Side-chain changes in a minibinder against a phosphatidylinositol kinase

The target was a phosphatidylinositol kinase from the Bacteroidota/Chlorobiota group, or possibly one domain of it.

Target sequence: MRQGKVFNNQIYVGLITQLDDGSFKFEYDDVYFTSENYSAISLTLPKNTRVYFSPVLFPFFFNMLSEGRNKLAQSRILKIDENDHFTFLIKTASTESIGAIRVEEV

Starting minibinder, 78 residues: QEFSYSELREIIIESLKDLEKELAKGENPEEIRRLLRNFKKEIRYYRRQIRKGKKVSDFFSDEFAREAEEIVERILNQ

Predicted complex (target, then binder):
């Protein structure tokens, strides 16, 4: 089981987890979830439910990854299998963001 | 308290309608368009996986994904 903390700027949003069976869990932090001042990070992950499960990496996080030539360069430099999307996420998304979202390895 | 998955689909559709109304009022147009573009990319990802025969989500059928994409495209093309 491996986890990344999800931030919106300096605001803690929740956890993205790769479970032992290779599936994924996203959970909003309780404070972020109940606050009317913070929007959901994606329309596909509305704050009407706190916990989501997916057999594949959620597209919101998948779409944070580099593509094509940049991903191949990262794969070579970081020694990461280009199909290991979760490792790419936690290793590369601490400085890259979709609208200020970042993911920090736990 | 969690909602049922059918309720989640309805909530997403209502959210799209609300964003369309806000965009028509001129409120936060660039943020709303960015949100909708990102949502469209996510829906297209789900549809690609479904066409490959993969189960990608308990929340998204191919029918719902197609409906959601059509709504977003209509909004963005205004």
């Amino acid at each position: 089981m491996r986890q990344g903390k999800v931030f919106n700027n300096q605001i803690y949003v929740g956890l993205i987890t790769q479970l032992d069976d290779g599936s994924f869990k996203f959970e909003y932090d309780d404070v972020y979830f109940t606050s009317e001042n913070y929007s959901a990070i994606s329309l596909t992950l509305p704050k009407n439910t706190r916990v989501y499960f997916s057999p594949v990496l959620f597209p919101f996080f998948f779409n944070m990854l580099s593509e094509g030539r940049n991903k191949l360069a990262q794969s070579r430099i970081l020694k990461i299998d280009e199909n290991d999307h979760f490792t790419f996420l936690i290793k590369t998304a601490s400085t890259e963001s979709i609208g200020a979202i970042r993911v920090e390895e736990v | 308290q969690e909602f049922s998955y059918s309720e989640l689909r309805e909530i997403i559709i209502e959210s799209l309608k609300d964003l369309e109304k806000e965009l028509a009022k001129g409120e936060n147009p660039e943020e709303i368009r960015r949100l909708l573009r990102n949502f469209k990319k996510e829906i297209r990802y789900y549809r690609r996986q479904i066409r490959k025969g993969k189960k990608v989500s308990d929340f998204f059928s191919d029918e719902f994904a197609r409906e959601a994409e059509e709504i977003v495209e209509r909004i963005l093309n205004q």

All structures and binding effects reported here, however plausible, were computed and not measured.

Round 1 introduced R34E+F39E into the starting design, which was the initial template, and the predicted effect on binding was unfavorable. In helix 2 of the binder, F39 had rested against target L43 and T44, while R34 had no stable partner. The variant could not be placed reliably on the target. Putting a carboxylate beside a leucine was a likely cost, although the charge reversal at position 34 may have contributed. Neither change was kept.

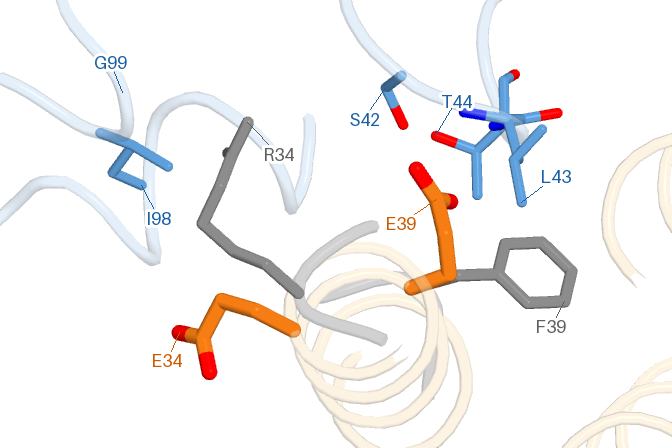
R34E+F39E, overlaid on the earlier pose near target S42, L43 and T44, with old side chains in gray, new ones in orange and target residues in blue. Dashes in these pictures mark polar contacts in a single prediction; the discussion ignores those that don't recur across predictions.

In round 2, the K55P variant's predicted affinity for the target increased. The lysine, in a binder loop, had only grazed target P55, whereas the new proline packed against it. A compact nonpolar ring probably suited that surface, and it may also have stiffened the loop. This variant became the template.

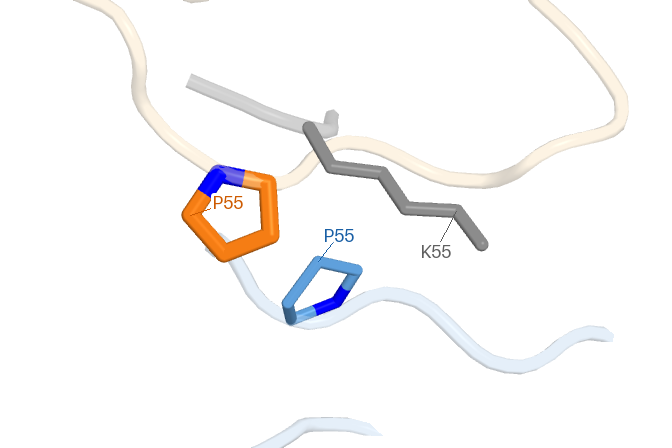
K55P in the binder loop, beside target P55.

The E42H+F59Y variant of round 3, set against the template, was a far weaker binder in the prediction. E42, in binder helix 2, had hydrogen-bonded to target S42 and T44 and lain against T44, P59 and F60. Binder loop residue F59 had lightly touched target T44 and Y52. No dependable pose emerged, and the pair was dropped. Histidine probably could not reproduce the carboxylate's hydrogen bonds, though its effect was not isolated.

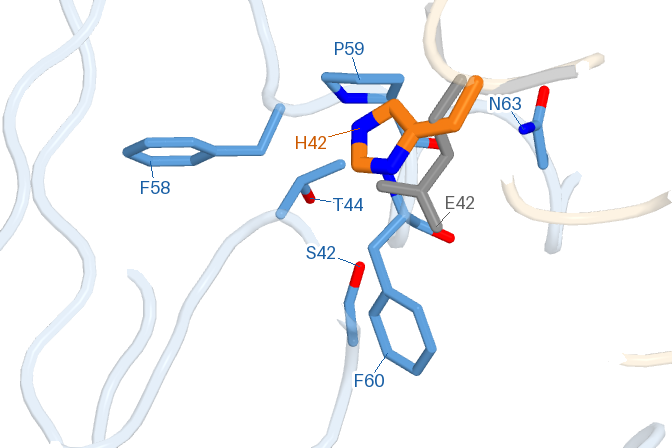
E42H, overlaid on the earlier pose among target S42, T44, P59 and F60.

With L8I+L35K, in round 4, the binder was expected to bind the target more avidly. In helix 1, L8 had contacted target T49, but the isoleucine had no steady partner in this model. Position 35, in helix 2, only brushed target L43 as either leucine or lysine. The contacts therefore did not explain the gain. Both changes entered the template.

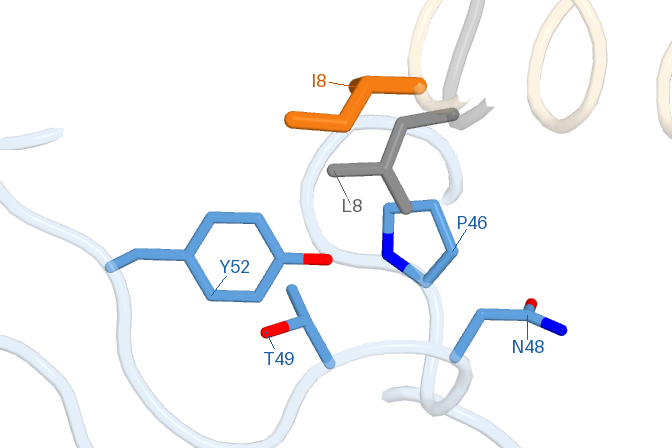
L8I, with target P46, N48, T49 and Y52.

In round 5, I12L+F59Y was computed to be strongly unfavorable for binding. Leucine at position 12 of helix 1 preserved the contact with target P46 and also reached L43. Tyrosine at position 59 stayed against target Y52 and added a hydrogen bond to the T44 backbone. These added contacts gave no reason for the loss. The different branching of leucine may have disturbed packing around helix 1. The template stayed as it was.

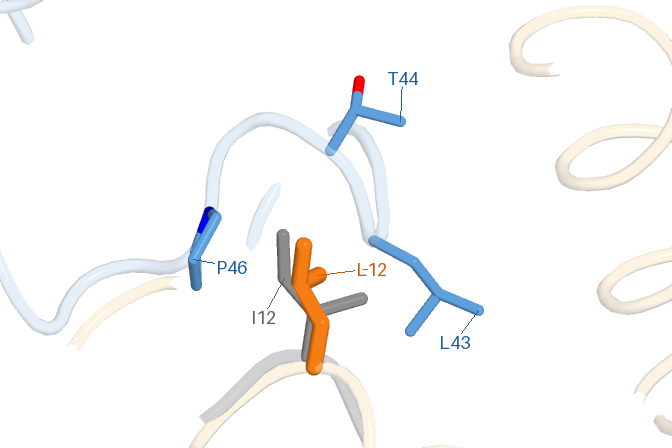
I12L, with target L43, T44 and P46.

The Q49F variant's modelled affinity decreased in round 6. Binder Q49, in helix 2, had made no lasting contact with the target. The phenylalanine reached target V56, but binder Y45 lost its own contact with that residue. The new ring thus appeared to compete for a surface that was already occupied, and it was not retained.

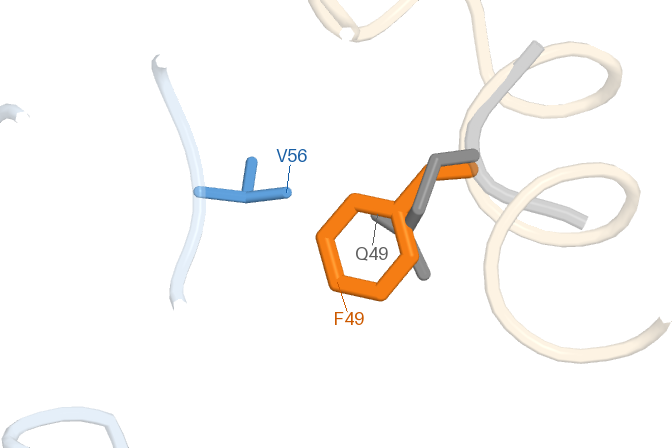
Q49F, beside target V56.

Round 7 produced I12A+L19A, predicted to be a much weaker binder than the template. These helix 1 residues had covered neighboring nonpolar side chains on a target loop, I12 meeting P46 and L19 meeting L43. With both shortened, the binding position became uncertain. Methyl groups were presumably too small to fill the space, though the loss could not be assigned to either site. The variant was discarded.

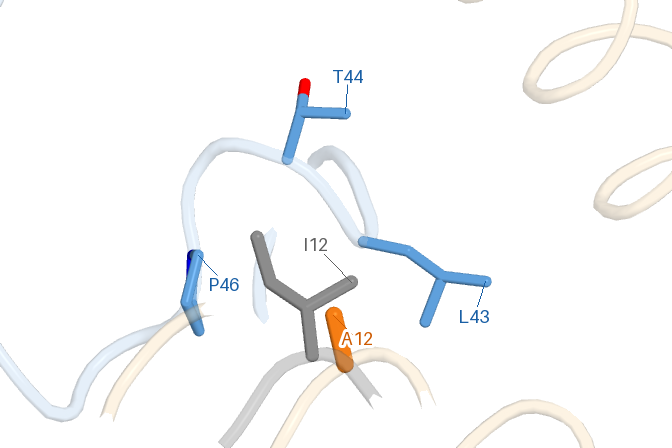
I12A, near target L43, T44 and P46.

With Y45F+V56I, in round 8, the binder was predicted to hold the target less tightly. Y45, in binder helix 2, had lain across target V56, P59 and F62 and hydrogen-bonded to the backbone of target L57. Phenylalanine preserved the ring contacts but had no hydroxyl for that bond. Binder loop position 56 skimmed target P55 both before and after, leaving the missing hydrogen bond as the likelier cause. Neither change was adopted.

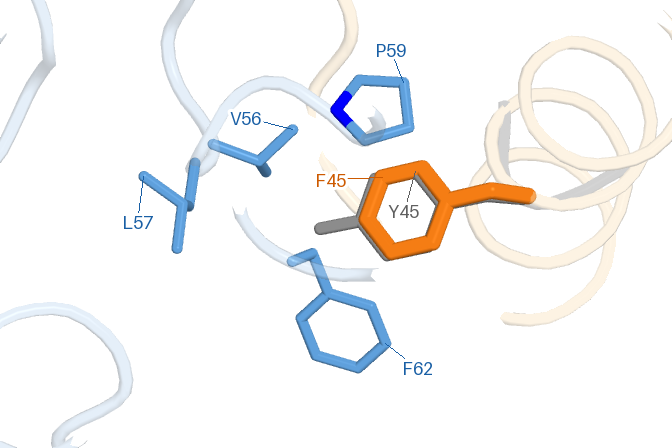
Y45F, with target V56, L57, P59 and F62.

In round 9, Y45W+F60Y had an unfavorable computed effect on binding. Tryptophan also covered target V56, P59 and F62 without bonding to L57. In the binder loop, Y60 retained the phenylalanine's contact with target T44 and gained a hydrogen bond to its backbone. The larger ring and new bond apparently did not compensate for losing the Y45 hydroxyl, although Y60 may have carried its own cost. The pair was set aside.

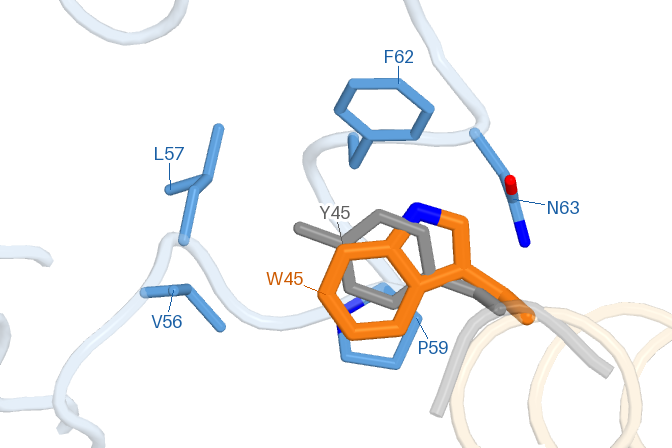
Y45W, with target V56, L57, P59, F62 and N63.

The N38P+Y46R variant's predicted affinity fell sharply in round 10. Both sites lay in binder helix 2, where Y46 had leaned on target P59 and N38 had no consistent partner. No credible complex was obtained. Proline lacks the backbone amide hydrogen that a helix relies on and may have distorted this one, while arginine replaced an aromatic contact with a flexible, charged group. Either could have caused the loss, and neither was kept.

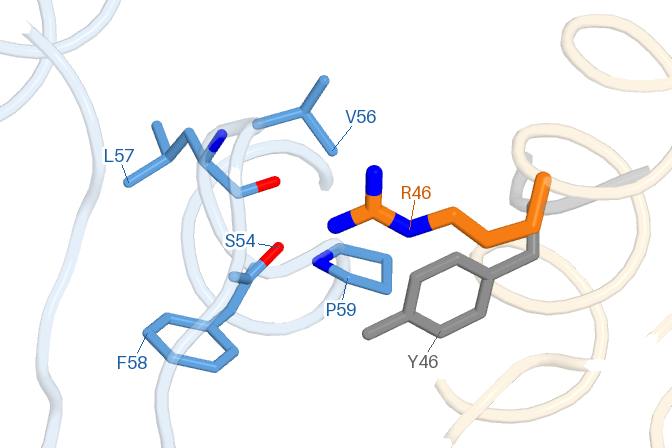
Y46R, overlaid on the earlier pose near target S54, V56 and P59.

Compared with the template, the L16M variant of round 11 was modelled as a far weaker binder. L16, in helix 1, had made only marginal contact with target L43, and methionine made none that persisted. So small a difference hardly explained so large a drop. The branched leucine may have mattered mainly for packing within the binder, and it stayed in the template.

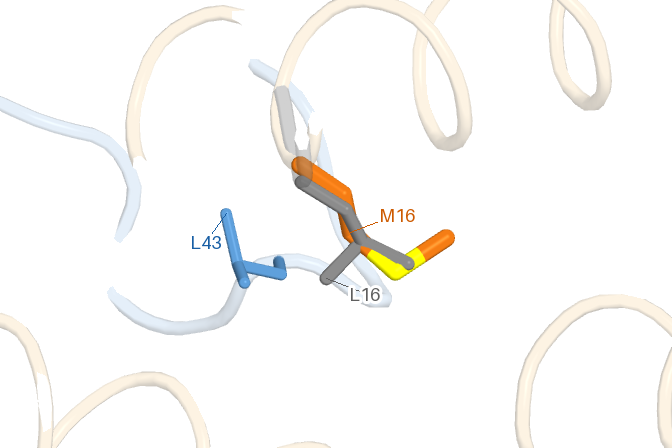
L16M, beside target L43.

With I12Y+V56Y, in round 12, the binder was expected to bind much less avidly. Binder I12 had sat against target P46, and binder V56 at the edge of target P55. The variant had no well-defined placement and was rejected. Either bulky ring could have crowded the interface. Position 12 was a reasonable suspect, since leucine, alanine and tyrosine there had each accompanied a large loss, though always alongside another change.

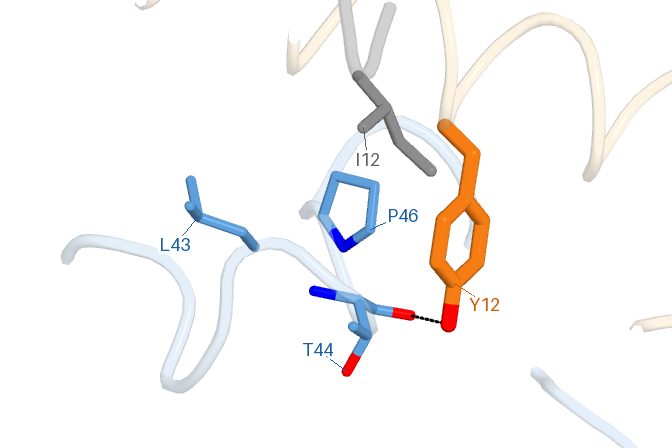
I12Y, with target L43, T44 and P46.

Round 13 tested K35Q+Y45W, which was unfavorable for predicted binding. Glutamine at binder position 35 touched target L43 as lightly as lysine had. Tryptophan again preserved the contacts with target V56, P59 and F62 and forfeited the bond to the L57 backbone. A repeated loss with a different companion change strengthened the inference that the Y45 hydroxyl mattered. The template was unchanged.

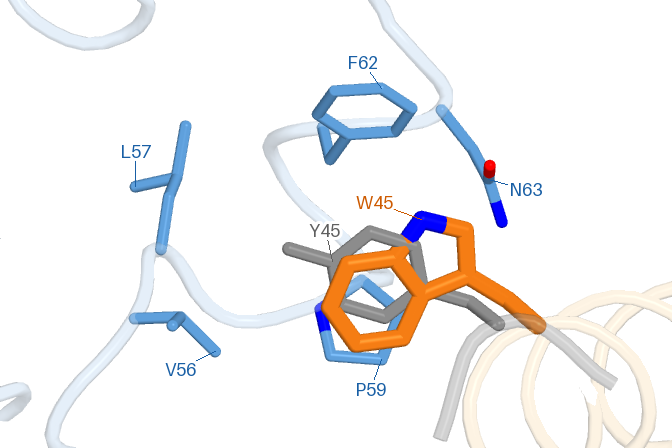
Y45W, shown among target V56, L57, P59 and F62.

In round 14, the F3Y+I11E+E42S variant's computed affinity decreased greatly. In binder helix 1, F3 had contacted target N48, and I11 both P46 and N48. The variant could not be positioned with confidence and was abandoned. Serine was probably too short to replace E42 in bonding to target S42 and T44, and glutamate at position 11 would have brought a charge against a proline ring. The share of each change remained unknown.

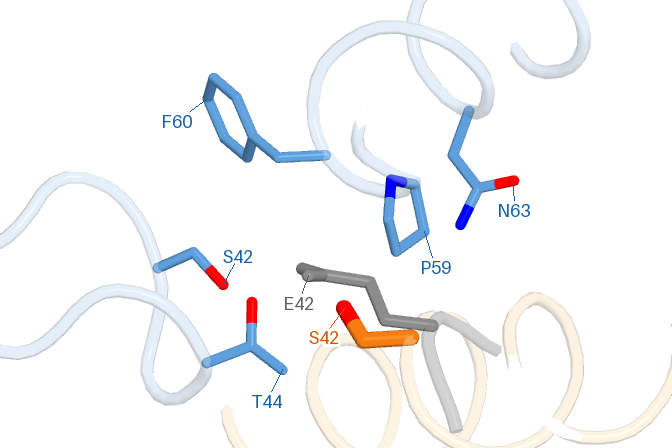
E42S, overlaid on the earlier pose with target S42, T44, P59 and F60.

The F59Y+F60M variant of round 15, set against the template, was a stronger predicted binder. In the binder loop, Y59 remained against target Y52 and hydrogen-bonded to the backbone of target T44, while M60 touched T44 more lightly than phenylalanine had. Binder S57 also gained a hydrogen bond to the backbone of target F53. The flexible methionine may have let the loop settle so that both bonds formed, but the two changes were not separated. The result also suggested that the losses in rounds 3 and 5 owed more to E42H and I12L than to F59Y. This variant became the template.

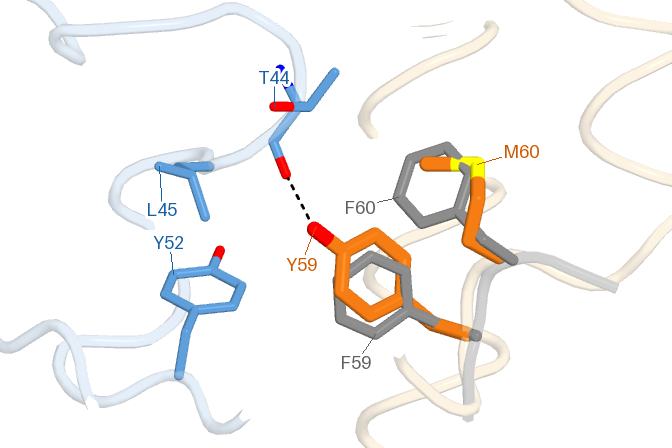
F59Y+F60M, with target T44, L45 and Y52.

With F39W+Y45G, in round 16, the binder was predicted to bind far less avidly. Glycine gave up all the contacts of Y45 and merely grazed target N63, while W39 kept target L43 but lost T44. The binder shifted: its I8 and I12 left target P46, and its L19 left target L43. New contacts arose from binder F3, I12 and E42 to target T49, L43 and S42, respectively. Removing the Y45 ring plausibly released an anchor, though the bulk of W39 could also have moved the binder. The changes were dropped.

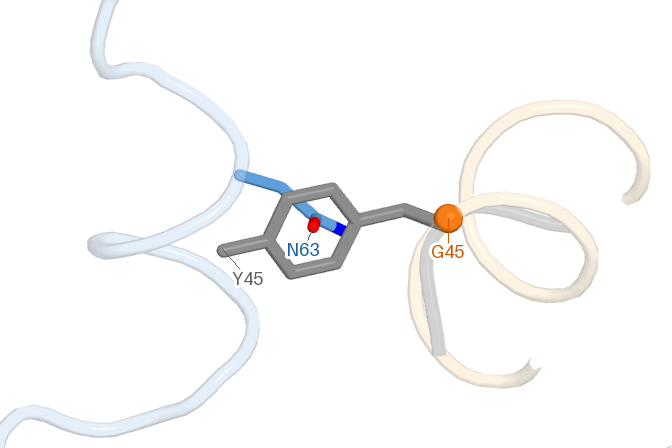
Y45G near target N63, with the old binder overlaid on the new pose.

In round 17, S4L+P55K+S57A was favorable for modelled binding. L4, in helix 1, made a faint new contact with target T49. A57 exchanged the serine's hydrogen bond for light contacts with target F53, S54 and P55, and binder V56 came to rest on target V56. The restored K55 now packed against target P55, as the proline had, so that contact did not require proline in this setting. A closer fit of the loop may have outweighed the lost bond, although no single change could be credited. All three passed into the template.

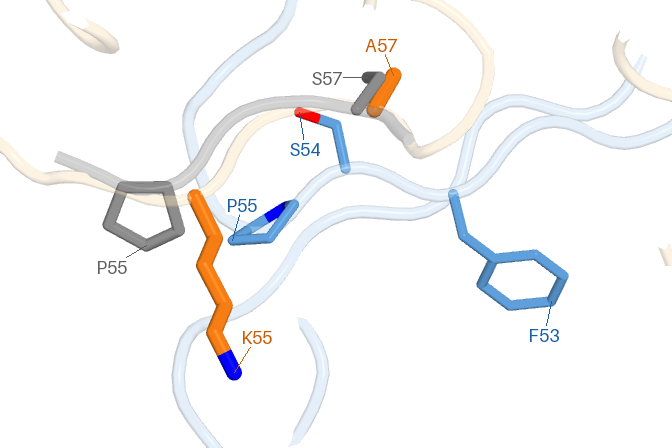
P55K+S57A, with target F53, S54 and P55.

The I11V+I43L variant's predicted affinity was roughly maintained in round 18. Valine at binder position 11 still met target P46 and N48, and position 43 of helix 2 had no regular target contact with either side chain. Binder Y46 gained a contact with target T44 as binder I12 lost one. These conservative changes seemed tolerated but offered no clear advantage, and they were not carried forward.

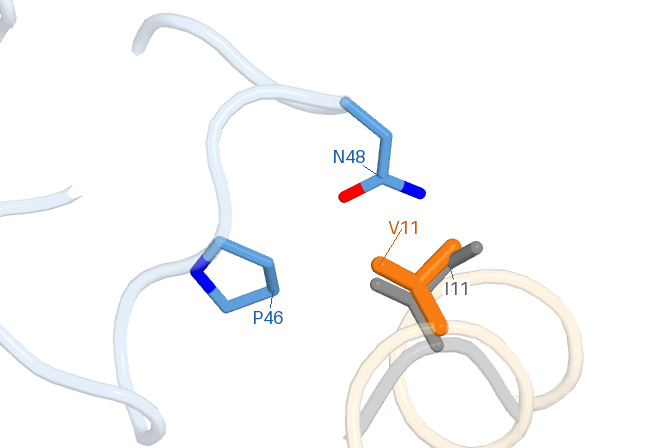
I11V, with target P46 and N48.

Round 19 gave I32V+N38Q, computed to be about equivalent to the template as a binder. In helix 2, position 32 remained without a steady partner, and the longer Q38 just reached target I41, S42 and F60. Elsewhere, binder I8 lost contact with target Y52, and binder L19 with target L43. Small gains and losses may have cancelled, and the template was retained.

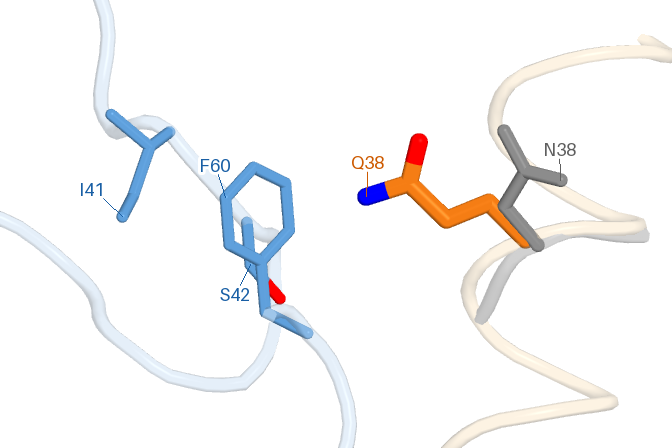
N38Q, with target I41, S42 and F60.

The best design overall was that of round 17, which differed from the start by S4L+L8I+L35K+S57A+F59Y+F60M, position 55 having returned to lysine. Its predicted binding was far better than that of the starting design, and its interface was modelled with confidence.

Final sequence: QEFLYSEIREIIIESLKDLEKELAKGENPEEIRRKLRNFKKEIRYYRRQIRKGKKVADYMSDEFAREAEEIVERILNQ

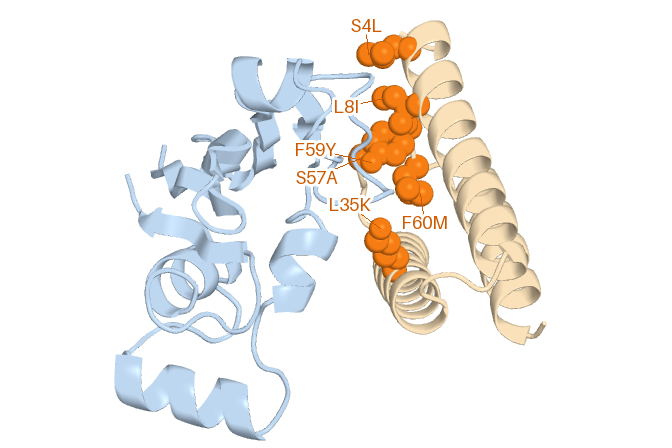
The whole final complex, with the target in pale blue, the binder in pale orange and side chains that differ from the start as orange spheres.

Taken together, the predictions favored a binder that combined nonpolar cover with well-placed hydrogen bonds. In helix 2, they favored glutamate at position 42, bonding to target S42 and T44, and tyrosine at 45, with its ring on target V56, P59 and F62 and its hydroxyl at the L57 backbone. Binder F39 and Y46 supplied aromatic contacts with target L43, T44 and P59, and binder K41 lay against target N63. In helix 1, branched aliphatic side chains were preferred: I8, I11 and I12 around target P46, L19 on target L43, and L16 nearby. Valine appeared acceptable at position 11. In the loop, the favored combination was Y59, reaching target Y52 and the T44 backbone, with a flexible M60 and a small A57, while binder K55 and V56 met target P55 and V56.

The predictions disfavored methionine at binder position 16 and a competing ring at 49. On the less direct evidence of combined changes, they also argued against replacing binder I12, E42 or Y45, putting charges at the packing positions 11, 39 and 46, or introducing proline into helix 2.